# Fitting a nanobody to a helix and strand surface of ParE

The site poses a mixed chemical problem: exposed aromatic and aliphatic side chains lie among glutamates and beside a strand's backbone, so a binder must cover greasy surface while accommodating polar groups. The target is the plasmid stabilization system protein ParE from Flavobacteriaceae, and the binder is a 113-residue nanobody. All structures and outcomes here are computed, not measured.

Target sequence: MAGKQEKLVVEWTKTAEIQFFHILNYWTERNKSTRYAENLTELVWERTEFIAENPYASIEIVLQDVRKATLGHFSIFYRIGESKILIMAFWDNRQDPEKLYSILKNDNFR

Starting nanobody: QVQLQESGGGLVQAGGSLRLSCAASGNTDSLNAMGWYRQAPGKEREFVAAINIDGETIYADSVKGRFTISRDNAKNTVYLQMNSLKPEDTAVYYCASASGNYWGQGTQVTVSS

The predicted pose of the binder on its target:
């Protein structure tokens, strides 16, 4: 069964996607170019695909069933669902950790 | 599973306008941000515009001020209004989800001088 498991679908919570989109827009406006945002998006797609293929490879954090994967200065927080990976937050690692904890706790889906 | 279907492409003279539609069907509850990409012959696919669930938008510099992305969440449809079209806008236009998991088959836009 292990070698025949269906690939998990990557889904984003509204909160996580807004976080990601806001970062993309910030750099696009600051740089007057979408080049950074396009590059980051490709990296995020590659990283989330890896997570979908290796859902248990990342470290489980203190919060119930939440895992953390790193991507440069960012962290991707996710849960493993029945047939999906649910991205719960996309986070700049230099931001206030209390804000992150609040987001993860309040946006606990499933 | 989500299916994305573009429509609205065609042939138009320079300075003209077209409106593209991207209709999503299937398990659309998983869709949040959506976007448009385009690919001209012999070139790499390039980003055009994106819109998130809250209506925040991002535009490539080459289309800013000429193209407008919008969405109708009740219809699970995203639109790209393209005004002041130029021959360099000629390409196949693709609708895509922000996750990169779902892409439409593309619609041809041809702008003649």
């Amino acid at each position: 069964m292990a070698g025949k498991q269906e690939k998990l679908v990557v889904e984003w919570t509204k909160t996580a996607e807004i976080q990601f989109f806001h970062i993309l827009n910030y750099w696009t406006e600051r740089n007057k170019s979408t080049r950074y945002a396009e590059n980051l998006t490709e990296l995020v797609w590659e990283r989330t695909e890896f997570i979908a293929e290796n859902p248990y490879a990342s470290i489980e954090i203190v919060l119930q069933d939440v895992r953390k994967a790193t991507l440069g200065h960012f962290s991707i927080f996710y849960r493993i669902g029945e047939s999906k990976i649910l991205i719960m937050a996309f986070w700049d690692n230099r931001q206030d950790p209390e804000k992150l904890y609040s987001i993860l706790k309040n946006d606990n889906f499933r | 599973q989500v299916q994305l279907q573009e429509s609205g492409g065609g042939l138009v003279q320079a300075g003209g306008s077209l409106r593209l539609s991207c209709a999503a069907s299937g398990n659309t509850d998983s869709l949040n941000a959506m976007g448009w990409y385009r690919q001209a012959p012999g070139k790499e696919r390039e980003f055009v515009a994106a819109i998130n669930i809250d209506g925040e938008t991002i535009y490539a510099d080459s289309v800013k001020g000429r193209f407008t992305i919008s969405r109708d969440n009740a219809k699970n449809t995203v639109y790209l209004q393209m005004n002041s079209l130029k021959p360099e806008d000629t390409a196949v236009y693709y609708c895509a989800s922000a996750s990169g998991n779902y892409w439409g088959q593309g619609t041809q836009v041809t702008v003649s001088s």

Numbering is sequential along each chain and follows no antibody scheme. At the start, CDR1 meets target E11, E17 and F21, CDR2 lies along the target helix from I18 to T28, and CDR3 reaches target V10 and W45. Each mutant is built on and compared with the baseline, the best design so far. Changes are always in the binder.

## 1. G100R/Y102L

The G100R/Y102L form of the binder is predicted to grip the target less tightly. In CDR3, G100 only grazes target W45, whereas R100 forms a salt bridge with target E42. Y102 has a marginal contact with target V9, and L102 has no lasting partner. The new charge pair may not repay the loss of glycine's flexibility or the tyrosine ring. The starting design remains the baseline.

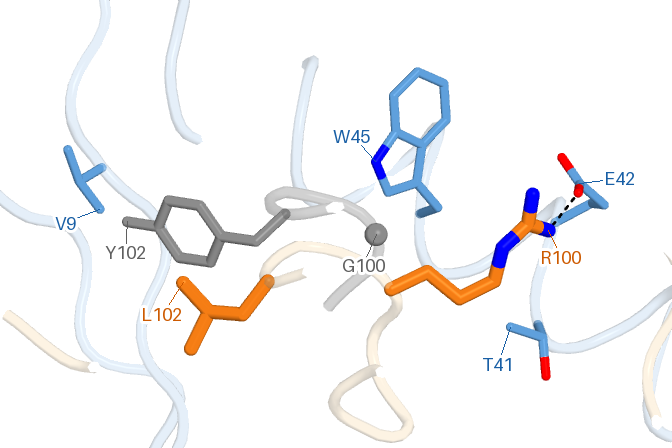
G100R/Y102L near target V9, E42 and W45, with old side chains gray, new ones orange and target residues blue. Each close-up shows one of several predicted models, with close polar atoms joined by dashes; only those that persist from model to model count as bonds in the text.

## 2. S30N/A33P/G100P

If S30N/A33P/G100P is made, binding is expected to be far poorer. In the baseline, S30 rests against target E11, while A33 touches target F21 and hydrogen bonds through its backbone to target E17. The mutant cannot be placed reliably. Proline lacks an amide hydrogen and restricts the backbone, so it could disturb either CDR1 or CDR3.

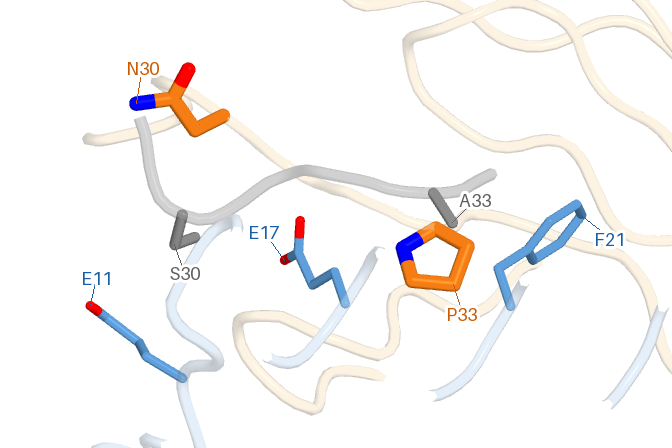
A33P and S30N with target E11, E17 and F21.

## 3. S30P/A33Y

Per the model, S30P/A33Y probably lowers affinity sharply. The same CDR1 contacts with target E11, E17 and F21 are at stake, and no dependable binding geometry emerges. Tyrosine may be too bulky for the space around binder position 33, or proline may bend the loop unfavorably. Neither change is kept.

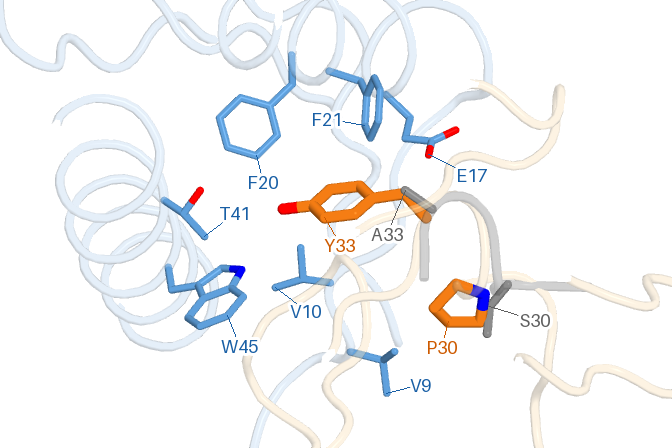
A33Y/S30P with target residues including E17, F20, F21 and W45.

## 4. D54L/S99T

Predicted affinity for D54L/S99T is improved. In CDR2, D54 hardly reaches target I18, but L54 packs against it, a better chemical match than a carboxylate beside a hydrocarbon. In CDR3, T99 keeps serine's backbone hydrogen bond to target W45 and adds packing on target W12, plausibly through its extra methyl group.

Elsewhere, binder N32 gains contact with target K14, binder A33 and A50 lose target F21, and binder E56 loses its hydrogen bond to target N25. The added nonpolar contact appears to outweigh these losses, though neither change can be credited alone. Both enter the baseline.

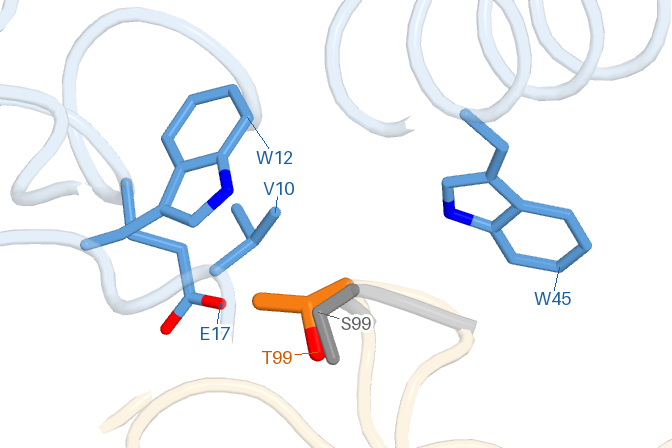
S99T with target V10, W12, E17 and W45.

## 5. N32Y/A33W/G100R

With N32Y/A33W/G100R, modelled binding deteriorates greatly relative to the new baseline. There, binder N32 hydrogen bonds to target E17 and the backbone of target W12, and A33 also bonds to E17. The mutant's position is too uncertain to read contacts from, but adjacent large rings would plausibly crowd this compact polar network.

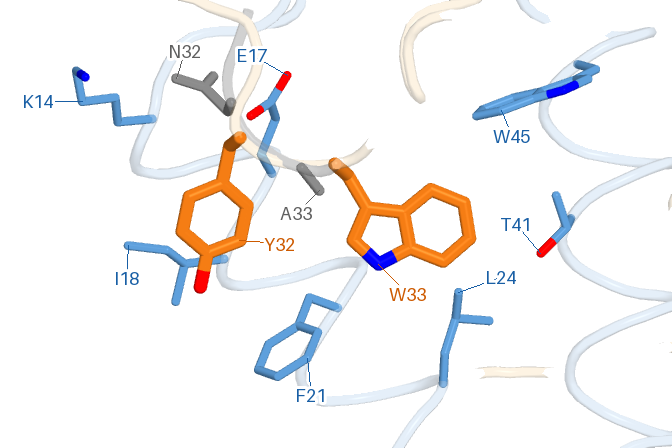
N32Y and A33W with target residues including K14, E17, I18 and F21.

## 6. N32D/I53V/I58S

The N32D/I53V/I58S combination badly hurts predicted binding. No credible complex results, so the baseline supplies the only clues. Aspartate at 32 would put a negative charge beside target E17. Valine shortens the side chain that covers target I18, and serine removes the hydrocarbon that binder I58 lays across target F21, L24 and N25. Any of these could contribute.

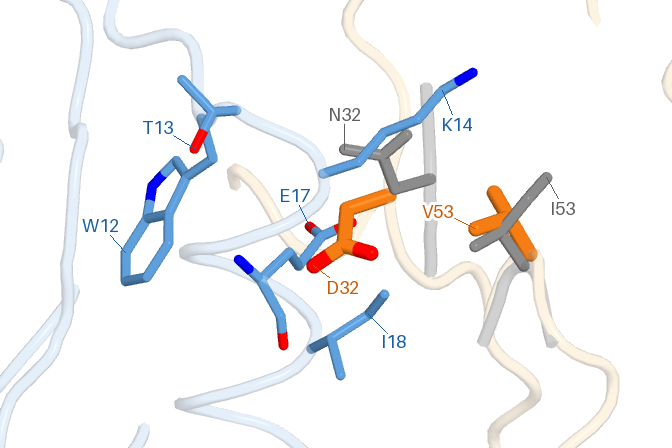
N32D and I53V, laid onto the baseline pose, with target W12, K14, E17 and I18.

## 7. I51L/I58S/G100N

The I51L/I58S/G100N form is expected to grip the target much less tightly. Binder I51 and G100 only brush target F21 and W45, respectively, whereas I58 sits against the target helix. Losing that nonpolar cover is the simplest explanation, although the mutant has no trustworthy placement and the other changes could alter loop shape.

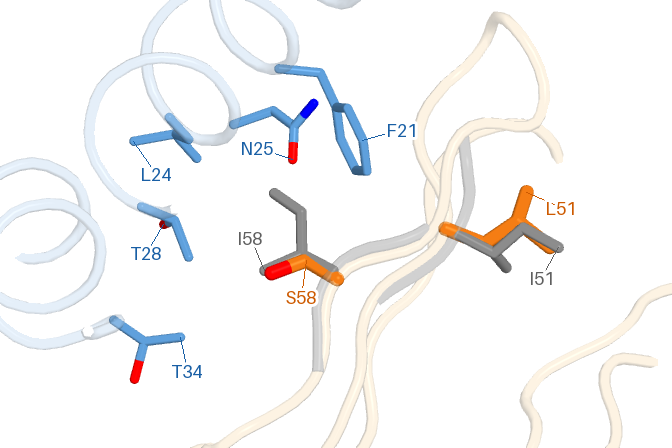
I58S and I51L, superimposed on the baseline pose, with target F21, L24, N25 and T28.

## 8. S97T/T99R/Y102F

If S97T/T99R/Y102F is made, computed binding is far poorer. Binder S97 and Y102 are peripheral and their replacements conservative. T99, however, lies against target W12 and bonds through its backbone to target W45. A long, charged arginine may not fit among these rings, but there is no settled structure to confirm this.

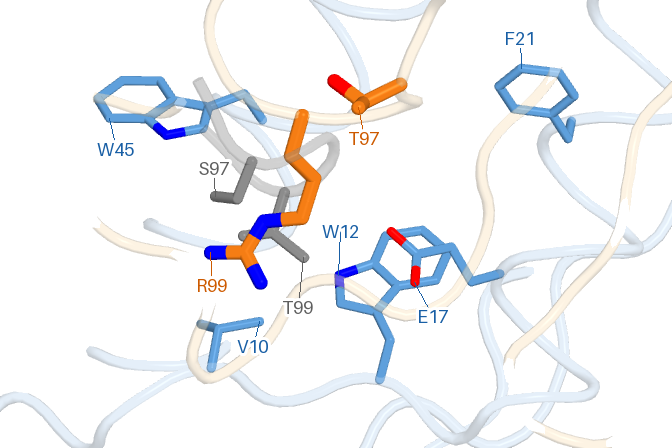
T99R and S97T with target V10, W12, E17, F21 and W45.

## 9. A33W/I58Q

Per the model, A33W/I58Q probably lowers affinity by a wide margin. Tryptophan puts a large ring where alanine sits close to target E17, and glutamine brings a polar amide to the patch around target F21 and L24. The bound arrangement is unresolved, leaving both crowding and lost hydrophobic packing as possible causes.

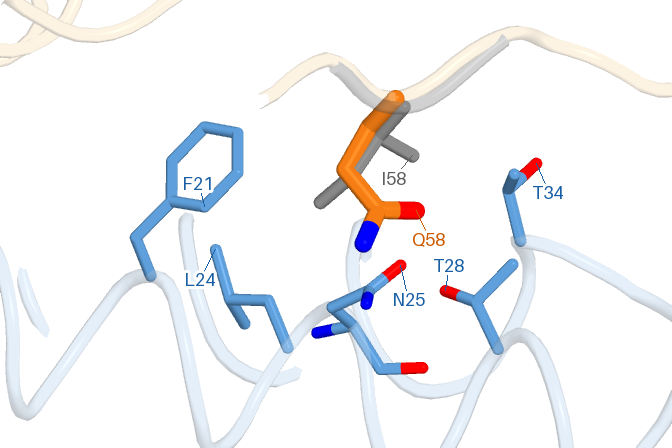
I58Q, laid onto the baseline pose, with target F21, L24, N25 and T28.

## 10. I51V/N52L/N101L

Predicted affinity for I51V/N52L/N101L is severely compromised. In the baseline, N52 leans on target F21, I51 scarcely meets it, and N101 hydrogen bonds to the backbone of target V10. Leucine is close to asparagine in size but has no polar side-chain atoms, which may matter at the interface or within the loops. With no reliable complex, the cause stays open.

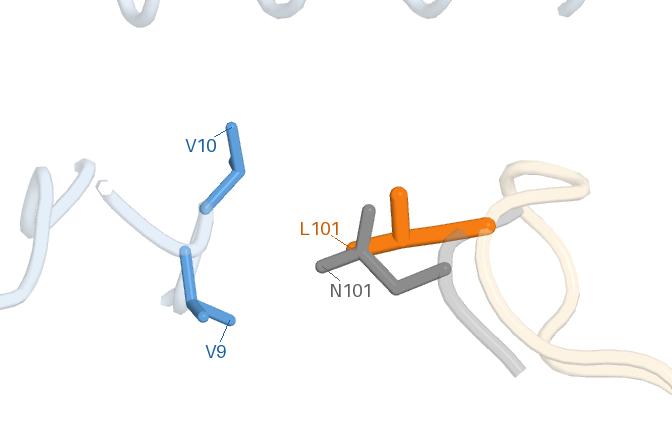
N101L, superimposed on the baseline pose, with target V9 and V10.

## 11. D29Y/S30G

With D29Y/S30G, modelled binding persists about unchanged. Binder position 29 makes no stable target contact as either aspartate or tyrosine. G30 gives up serine's packing on target E11 and only skims target E17, while binder E56 loses contact with target F21. This part of CDR1 seems to contribute little, and the baseline stays as it is.

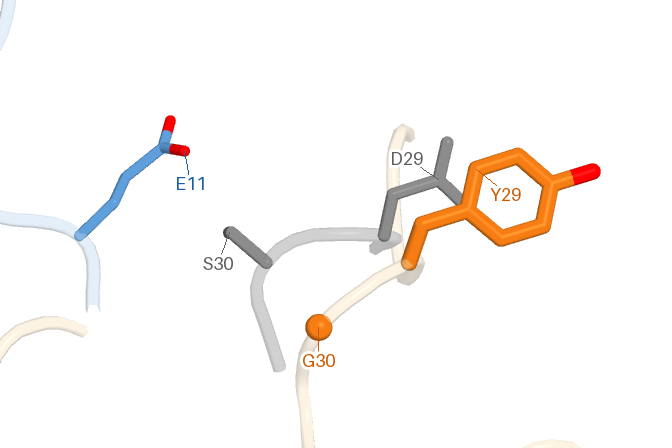
S30G and D29Y with target E11.

## 12. T99G/N101L

The T99G/N101L pair hurts predicted binding greatly. Glycine removes the side chain that meets target W12 and may loosen CDR3, while leucine cannot reproduce asparagine's hydrogen bond to target V10. The mutant finds no convincing position on the target, and the two effects cannot be separated.

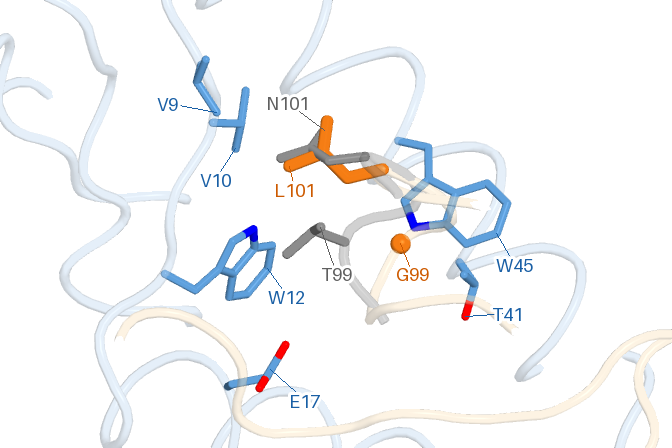
T99G/N101L, laid onto the baseline pose, with target residues including V10, W12 and W45.

## 13. A33L/G100T

The A33L/G100T form is predicted to grip the target about as tightly as the baseline. L33 loses alanine's backbone hydrogen bond to target E17 but packs across target E17, F20 and F21. T100 makes only glancing contact with target V10 and W12.

The surroundings shift too. Binder I53 gains a backbone hydrogen bond to target E17, and binder T99 moves its backbone bond from target W45 to W12 while reaching target F20. Binder N32 loses target K14, and binder N101 loses its bond to target V10. Gains and losses appear to cancel, and the mutant is not carried forward.

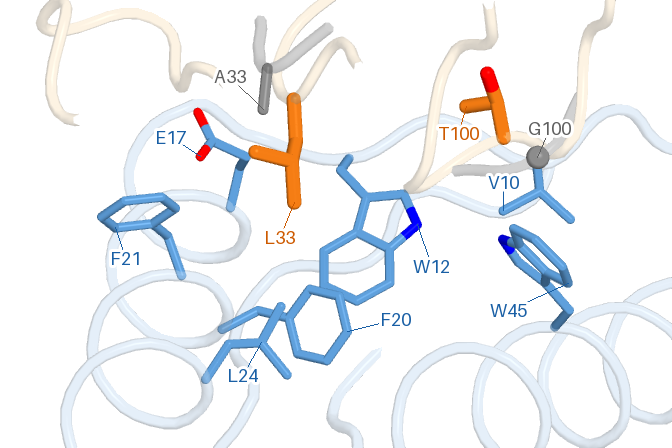
A33L/G100T with target residues including V10, W12, E17, F20 and F21.

## 14. N32R/I53M/I58Q

If N32R/I53M/I58Q is made, binding is expected to be much poorer. Arginine is probably too long to copy the bonds from binder N32 to target W12 and E17. Methionine puts a more flexible chain over target I18, and glutamine makes position 58 polar. These remain inferences, since the mutant's placement is uncertain.

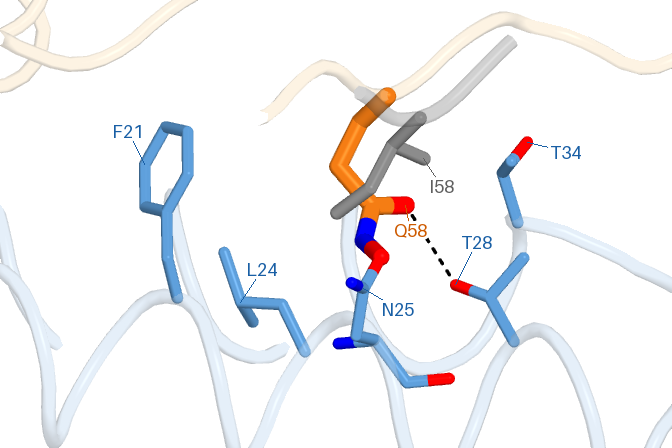
I58Q with target F21, L24, N25, T28 and T34.

## 15. L54K/Y59H

Per the model, L54K/Y59H probably lowers affinity. L54 packs against target I18, but K54 holds no consistent contact, and binder S30 also loses target E11. Position 59 just brushes target T34 with either side chain. Lysine thus resembles the original aspartate at 54, suggesting that a charged residue makes poor use of this nonpolar spot.

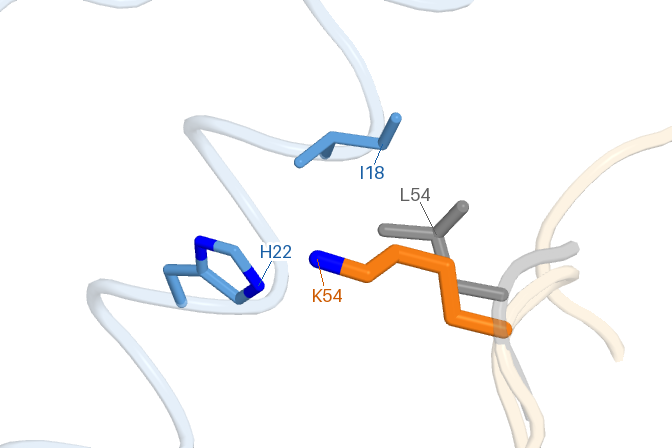
L54K with target I18 and H22.

## 16. I53V/A98D/Y102S

Computed affinity for I53V/A98D/Y102S is heavily compromised. Binder A98 hydrogen bonds through its backbone to target W45, and aspartate here might bury a charge or repel target E17. Valine could weaken packing on target I18, and serine removes a ring at the interface edge. No well-defined complex is available to distinguish these possibilities.

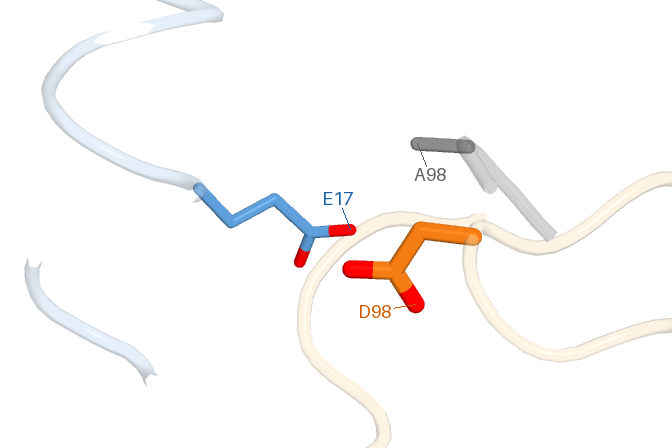
A98D, superimposed on the baseline pose, with target E17.

## 17. S30G/A33L/A98I

With S30G/A33L/A98I, modelled binding improves relative to the baseline. G30 lets go of target E11, and L33 again trades a backbone hydrogen bond for packing on target E17, F20 and F21. I98 retains the backbone bond to target W45. Binder T99 switches its backbone bond from target W45 to W12 and gains target F20, while binder N101 exchanges its bond to target V10 for packing on W45.

S30G and A33L each appear in an earlier neutral mutant, which hints at A98I or at the combination. However, no mutant isolates A98I, and its own contacts do not explain the gain. All three changes are kept.

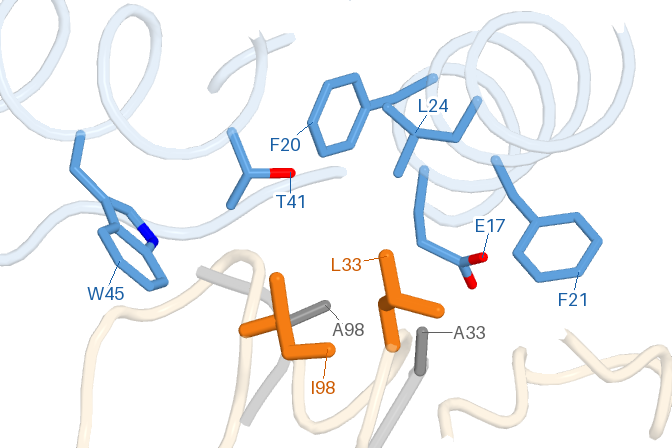
A33L and A98I with target E17, F20, F21, L24, T41 and W45.

## The resulting design and what the target wants

The best design is mutant 17, which carries S30G/A33L/D54L/A98I/S99T relative to the start. It is predicted to bind far better than the starting nanobody, and its interface is modelled with confidence.

Final nanobody: QVQLQESGGGLVQAGGSLRLSCAASGNTDGLNLMGWYRQAPGKEREFVAAINILGETIYADSVKGRFTISRDNAKNTVYLQMNSLKPEDTAVYYCASITGNYWGQGTQVTVSS

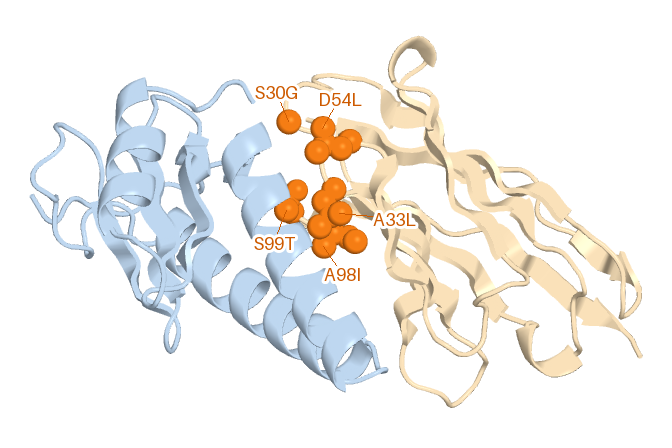
The whole final complex, with the target pale blue, the binder pale orange and side chains that differ from the start as orange spheres.

The predictions favor aliphatic cover for the target helix: binder L33 against target F20 and F21, binder I53 and L54 over target I18, and binder I58 across target F21, L24 and N25. Binder N52 and E56 also border F21, with E56 hydrogen bonding to target H22. Framework aromatics add to this, F47 against target T34 and E38, and W103 against target W45.

Near the target strand, they favor compact polar residues and backbone hydrogen bonds. Binder N32 and T99 bond to target W12, the backbone of binder I53 to target E17, and that of binder I98 to target W45, which binder N101 also touches. Position 98 accepts alanine or isoleucine, and positions 29 and 30 appear to need no target contact.

The predictions argue against aromatics or proline at binder position 33, charge at 54 or 98, polar residues at 58, arginine or glycine at 99, replacing N32, and leucine at 101. Each warning rests on mutants with several changes, so the recurring patterns, especially at 32, 33 and 58, deserve the most weight.